A tryptophan on an exposed strand sat in the middle of this site on molybdenum cofactor biosynthesis protein MoaE, from Candidatus Bathyarchaeota archaeon. The binder was a 124-residue nanobody. All structures and binding outcomes here were predicted, not measured.

Target: MEMPKACEEEKMLKAKVSYNLDNLGSLISELKKQTEEVGAIAIFVGAARGKRGDEKVLRLEYEAHEPLAIESIEKIIDDARAKHGIIDAIVQHRIGSVKVGEDIMYVLVASKHRAEAFQALPEIVERVKHEVPIWKKEVTEKRSYWVENV

Starting nanobody: EVQLVESGGGLVKPGGSLRLSCAASGFTFSTYIMAWFRQAPGKEREFVSAIFWNGYGYYADSVKGRFTISRDNAKNSLYLQMNSLRAEDTAVYYCAAQRNPKLPPTHPSFMDYWGQGTLVTVSS

This is the structural model for those sequences.
């Protein structure tokens, strides 16, 4: 059975791979509305840096295999829930052209107590950066580079 | 020892069809991204199609809608169904394998393993 693209409108979206990120304040509010048990939210914001060694980065360009990227992110979140006992997590990542200084990705982890969130957040971030088929191209004043590890 | 062995190439008229196969051994086939590239005479090797471990296909614009990539993890086999063939599809077609999902499968330098190639000629 082919999987329909069914999750875009109704979810405040545990996994989103799109040209735009949702508003960060709205994502925080959504996590807190789901339950009265949220005592901590840990947040990672990935932003576009302007330097590659000595070269000036003009922009980043992201491509992805979107259906597989979303499935991979959902698995990472599910694994983190099982392993760390967090309440929920949100991962959103941009595709397309990203200017220096703009936000690239958000990871939010909601838990009862801060310890679970602090344990889960870096693990989720690292797995997204290493396992998810989102491909980063840095465009500098001289040339373009596909980044092997993000 | 890793081996990728292509077959199914041949001569076909424009508008015709061919099905390429690639038999893989020597690595854990089901965990790799598999791909087809092609090289026409005097040109650089170019991306045709890739298929991820879960069966999702990814295609060059020039073949989208005409070619279908598939895999059979139980048989360690990769396939390319080529329909509506055109003269510009004439090339040696190569099977390739890529482990690292953080690199686009569209660039030959990111492939870990290559086959020997099979010739496809589309000619009147």
């Amino acid at each position: 059975m082919e999987m329909p693209k069914a999750c875009e409108e109704e979810k405040m979206l545990k996994a989103k791979v799109s040209y735009n990120l949702d508003n960060l304040g709205s994502l925080i509010s959504e996590l807190k509305k789901q339950t009265e048990e949220v005592g901590a939210i840990a947040i990672f914001v990935g932003a576009a840096r302007g330097k590659r060694g000595d070269e000036k980065v003009l922009r980043l360009e992201y491509e992805a295999h979107e259906p597989l990227a979303i499935e991979s992110i959902e698995k990472i979140i599910d694994d983190a829930r099982a392993k760390h006992g967090i309440i929920d997590a949100i991962v959103q990542h941009r595709i397309g052209s990203v200017k220096v200084g703009e936000d690239i990705m958000y990871v939010l982890v909601a838990s009862k107590h801060r310890a679970e969130a602090f344990q889960a957040l870096p693990e989720i971030v690292e797995r997204v950066k290493h396992e998810v088929p989102i491909w980063k191209k840095e465009v500098t004043e001289k040339r373009s580079y596909w980044v092997e590890n993000v | 020892e890793v081996q990728l062995v292509e077959s199914g190439g041949g001569l076909v008229k424009p508008g015709g069809s061919l099905r390429l196969s690639c038999a893989a051994s020597g690595f854990t086939f089901s965990t790799y991204i598999m791909a087809w590239f092609r090289q026409a005479p005097g040109k650089e090797r170019e991306f045709v199609s890739a298929i991820f471990w879960n069966g999702y296909g990814y295609y060059a614009d020039s073949v989208k809608g005409r070619f279908t990539i598939s895999r059979d993890n139980a048989k360690n086999s990769l396939y390319l169904q080529m329909n509506s063939l055109r003269a510009e599809d004439t090339a040696v077609y190569y099977c390739a394998a890529q482990r690292n999902p953080k690199l686009p499968p569209t660039h030959p330098s990111f492939m870990d393993y290559w086959g020997q190639g099979t010739l496809v000629t589309v000619s009147s």

Numbering runs sequentially along each chain, without an antibody scheme. Initially, the binder's CDR2 laid aromatic side chains over target His65, Pro67 and Leu68 and hydrogen-bonded to Glu71. Its CDR3 covered that central tryptophan, target Trp135, along with Trp146, and reached the target backbone at Val132 and Ile134. Every change was made in the binder, starting from the working design, meaning the best one so far.

## Variant 1

Introduced into the starting design, Tyr56→Phe + Phe110→Met produced a large loss in predicted binding. In CDR2, Phe56 lacked the hydroxyl that had bonded to target Glu71, while in CDR3 a flexible chain replaced the ring against target Trp146. No reliable pose emerged, and either change could have been responsible.

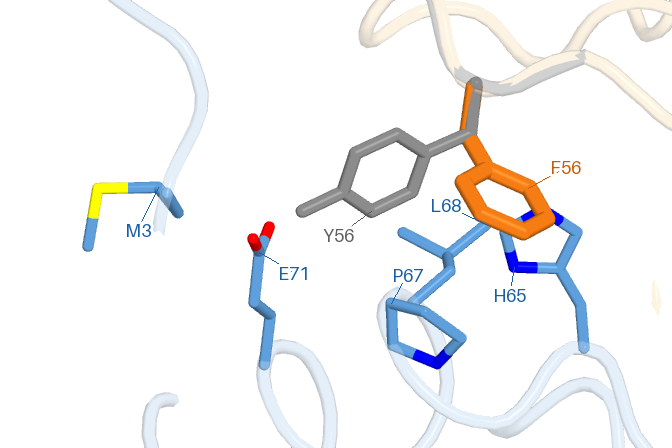
Tyr56→Phe overlaid on the earlier pose, with the old side chain gray, the new one orange, and target residues including His65, Pro67, Leu68 and Glu71 blue. Throughout, dashed lines are the polar contacts of just the one model drawn; the text follows the consensus of the predictions, so the two can differ.

## Variant 2

With Asn100→Tyr + Leu103→Val, affinity was expected to fall. In CDR3, Asn100 had grazed target Glu148 and Leu103 had rested against it. The shorter valine may have lost reach, or tyrosine may have crowded the loop, but the complex was too uncertain to tell.

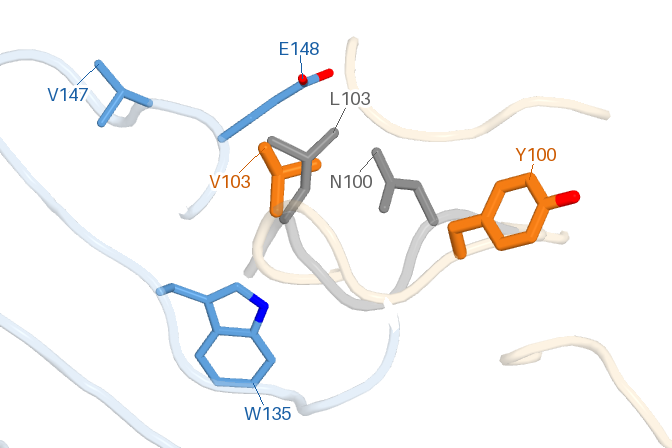
Asn100→Tyr + Leu103→Val near target Trp135, Val147 and Glu148.

## Variant 3

The affinity prediction for Asn54→Arg + Leu103→Arg was a decline. Asn54 had hydrogen-bonded to target Glu71, and Leu103 had touched target Glu148. Arginines near glutamates look attractive on paper, yet this pair gave no dependable pose, leaving the loss unexplained.

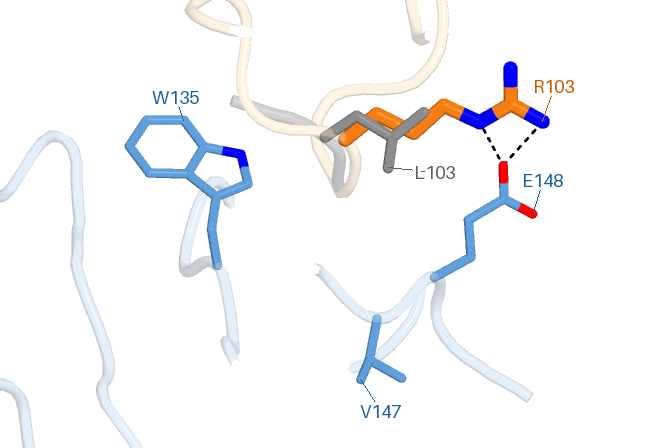
Leu103→Arg beside target Trp135, Val147 and Glu148.

## Variant 4

Introducing Asn100→Tyr + Pro104→Asn weakened predicted binding. Asn100 had only skimmed target Glu148, but Pro104 had lain against both target Trp135 and Trp146. Proline stiffens a loop and fits well on aromatic faces, so its removal was a plausible cause, though it was not isolated and the new pose was uncertain.

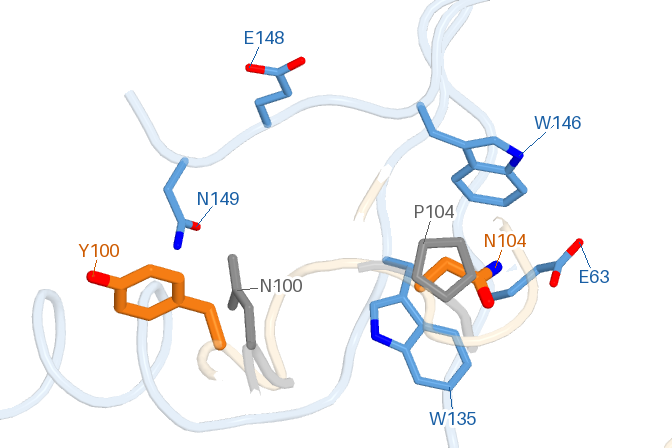
Asn100→Tyr + Pro104→Asn near target Trp135, Trp146 and Glu148.

## Variant 5

With Tyr58→Ser, affinity was predicted to rise, and the change joined the working design. This CDR2 tyrosine had leaned on target His65, whereas serine made no consistent contact. Losing a contact does not explain a gain, though the ring was apparently dispensable.

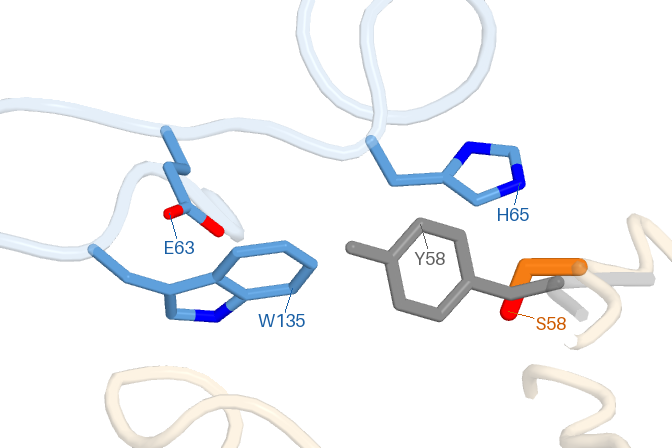
Tyr58→Ser near target Glu63, His65 and Trp135.

## Variant 6

For Pro105→Leu, computed affinity dropped steeply. This CDR3 proline had sat against target Trp135, and the variant could not be placed with confidence. Leucine is also nonpolar, so proline's compact shape or backbone constraint probably mattered.

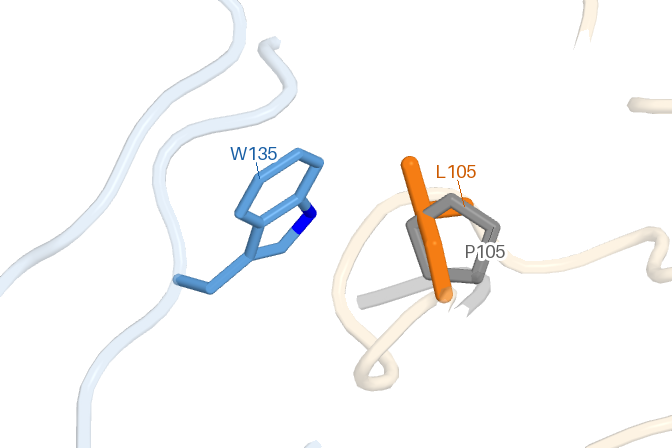
Pro105→Leu overlaid on the earlier pose beside target Trp135.

## Variant 7

Added to the working design, Asn54→Lys + Phe110→Trp caused a large loss in predicted binding. Asn54 had touched target Leu68 and bonded to Glu71, while Phe110 had met target Trp146. The larger indole may not have fitted, but with two changes and no trustworthy pose, that remained a guess.

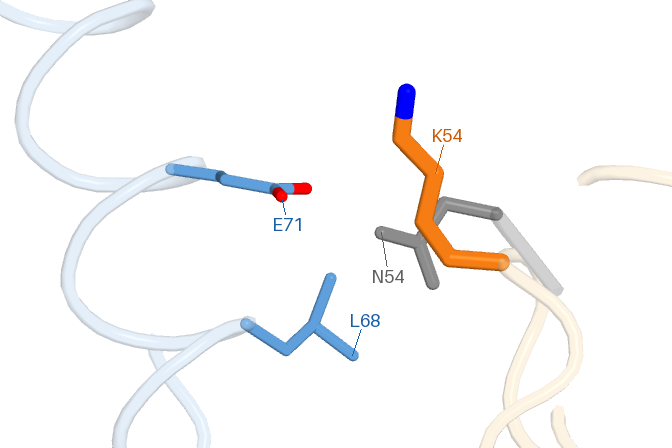
Asn54→Lys beside target Leu68 and Glu71.

## Variant 8

With Pro105→Glu, affinity was expected to fall sharply. A flexible, charged side chain replaced the ring on target Trp135, and no convincing complex emerged. Since leucine had also fared badly, the likely common cause was losing proline itself.

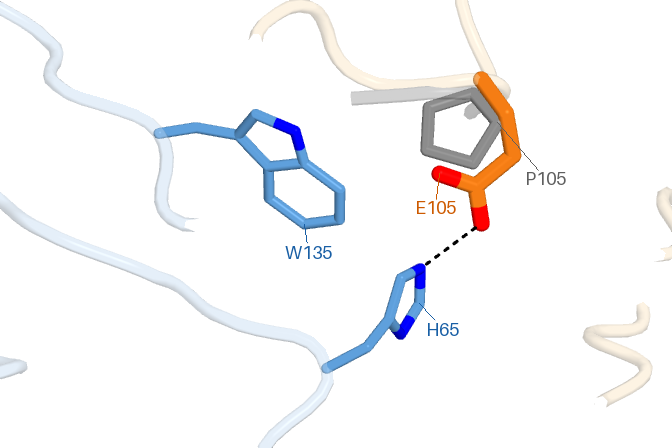
Pro105→Glu near target His65 and Trp135.

## Variant 9

The affinity prediction for Gly57→Thr + His107→Ile was an improvement, and both were kept. In CDR2, position 57 went from brushing target His65 to making a backbone hydrogen bond with it. In CDR3, position 107 stayed at the fringe of target Trp146. Binder Tyr56 gained packing on target Glu71, while binder Phe52 lost target Trp135. Threonine may have steadied CDR2, but neither change was tested alone.

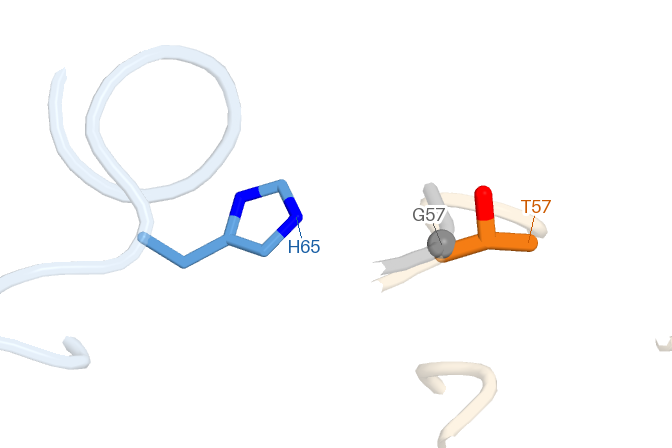
Gly57→Thr beside target His65.

## Variant 10

Introducing Asn100→Asp reduced predicted binding. The residue's faint contact shifted from target Glu148 to His130, while binder Ile107 and Phe110 gained packing on target Trp146 and Glu148, respectively. Repulsion between the new carboxylate and Glu148 may have outweighed those additions.

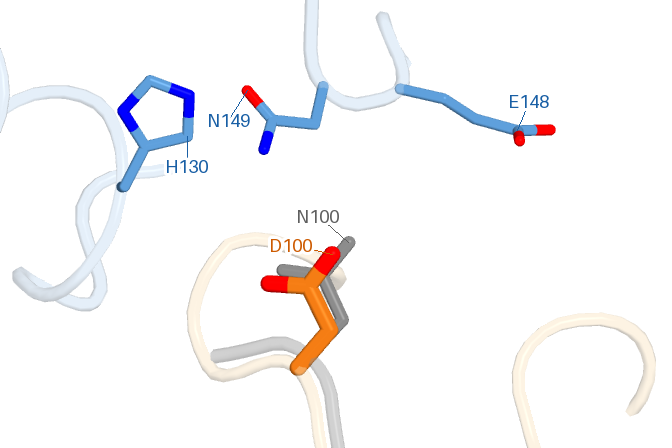
Asn100→Asp near target His130, Glu148 and Asn149.

## Variant 11

A binder carrying Thr57→Leu + Phe110→Met was predicted to bind far more weakly. Leu57 kept the backbone bond to target His65, and Met110 still lay against target Trp146, so the contacts did not explain the drop. Lost aromatic packing was one possibility.

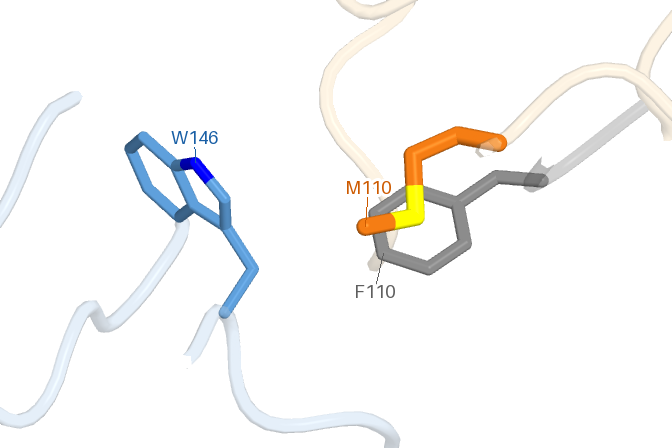
Phe110→Met beside target Trp146.

## Variant 12

For Phe52→Ile, the result was a steep decline in computed affinity. The CDR2 ring had covered target His65 and Leu68, and the variant had no reliable pose. A branched aliphatic side chain probably could not reproduce that flat surface.

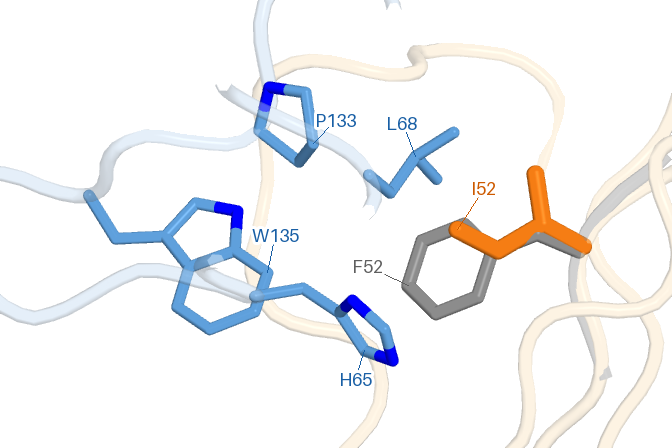
Phe52→Ile overlaid on the earlier pose near target His65, Leu68, Pro133 and Trp135.

## Variant 13

Introduced together, Tyr56→Phe + Asn100→Lys produced a large loss in predicted binding. Phe56 retained target His65, Pro67 and Leu68 but lost Glu71, and Lys100 gave up a light touch on target Glu148 without finding a steady partner. Binder Lys102 also lost its bonds to the backbone of target Val132 and Ile134. New CDR3 packing on target Pro133 and Glu148 apparently did not compensate.

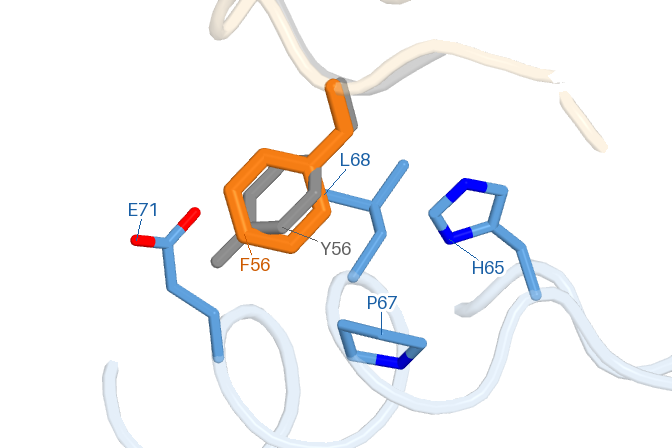
Tyr56→Phe among target His65, Pro67, Leu68 and Glu71.

## Variant 14

With Tyr56→Phe + Lys102→Gln, affinity was expected to fall. Position 56 again lost target Glu71. Gln102 kept target His130 but left Lys129, and traded backbone bonds at Val132 and Ile134 for one at Asn149, while binder Asn100 gained a bond to target Glu148. Lysine's ammonium group suits clustered backbone carbonyls, so either change could have contributed.

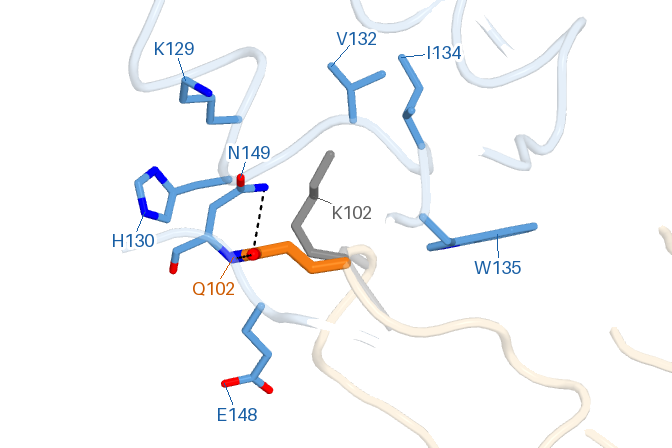
Lys102→Gln near target His130, Val132, Ile134 and Asn149.

## Variant 15

The affinity prediction for Asn100→His + Pro104→Ile was a decline. His100 lost the marginal contact with target Glu148, while Ile104 still met both target tryptophans. Binder Phe52, Ile107 and Phe110 gained packing, but binder Leu103 lost a backbone hydrogen bond to target Trp135. This suggested that CDR3 geometry mattered more than added contact.

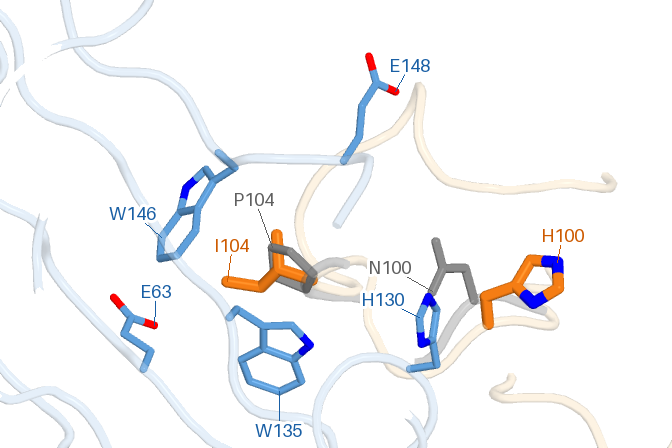
Asn100→His + Pro104→Ile near target His130, Trp135, Trp146 and Glu148.

## Variant 16

Introduced alone, Asn54→Arg produced a gain in predicted binding and was carried forward. The hydrogen bond to target Glu71 became a salt bridge with added packing, and binder Phe52 and Trp53 picked up target Trp135 and Pro133, respectively. Arginine's reach and charge probably suited this helical glutamate. In hindsight, that cast suspicion on Leu103→Arg in variant 3, although the background also differed.

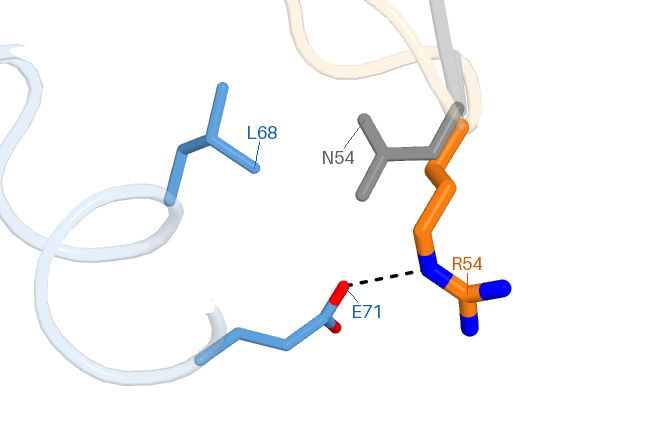
Asn54→Arg beside target Leu68 and Glu71.

## Variant 17

With Tyr56→Ser + Phe110→Leu, affinity was predicted to fall sharply. Tyr56 had spanned target His65, Pro67, Leu68 and Glu71, and Phe110 had rested on target Trp146. No credible pose remained, perhaps because serine was too short, leucine lacked an aromatic face, or both.

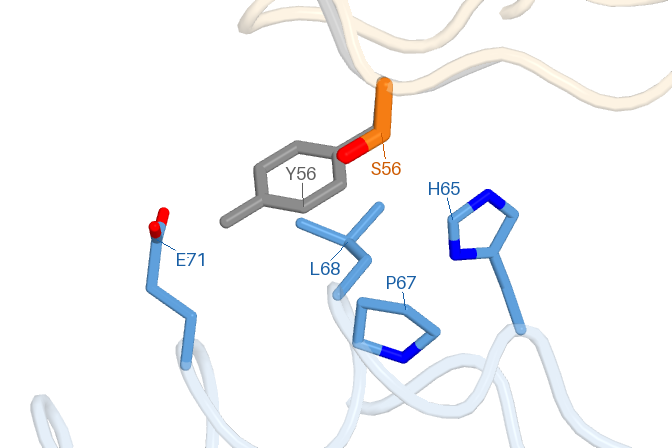
Tyr56→Ser overlaid on the earlier pose near target His65, Pro67, Leu68 and Glu71.

## Variant 18

For Phe52→Tyr, computed affinity fell far below that of the working design. Tyr52 kept target His65 and Leu68 but lost Trp135, and binder Trp53 lost target Leu68 and Pro133. The added hydroxyl probably fitted poorly in this largely nonpolar spot and disturbed the neighboring ring.

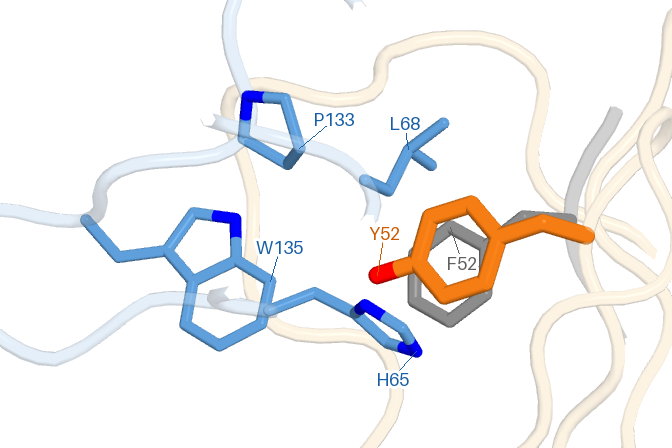
Phe52→Tyr among target His65, Leu68, Pro133 and Trp135.

## The final design and what the predictions favor

Variant 16 was the best overall, with far stronger predicted binding than the start. It carried Asn54→Arg + Gly57→Thr + Tyr58→Ser + His107→Ile.

Final nanobody: EVQLVESGGGLVKPGGSLRLSCAASGFTFSTYIMAWFRQAPGKEREFVSAIFWRGYTSYADSVKGRFTISRDNAKNSLYLQMNSLRAEDTAVYYCAAQRNPKLPPTIPSFMDYWGQGTLVTVSS

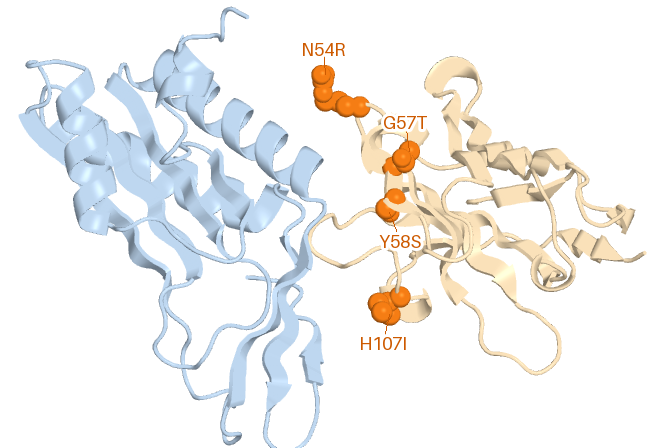
The final complex, with the target pale blue, the binder pale orange and the side chains that differ from the start as orange spheres.

In the binder's CDR2, the predictions favor phenylalanine at 52 against target His65, Leu68 and Trp135, with Arg54 and Tyr56 both engaging target Glu71. Serine is preferred over tyrosine at binder position 58, while Thr57 and Ile107 are supported only as a pair.

In CDR3, they favor prolines at 104 and 105 on target Trp135, Phe110 on target Trp146, and Lys102 bonding to the backbone of target Val128, Val132 and Ile134. The modelled loop also makes backbone hydrogen bonds to target Trp135 through binder Pro101 and Leu103.

The clearest things to avoid in the binder, each tested alone, are isoleucine or tyrosine at 52, leucine or glutamate at 105, and aspartate at 100. Replacing Tyr56, Lys102, Leu103, Pro104 or Phe110 also looks unfavorable, but those predictions came only from paired changes.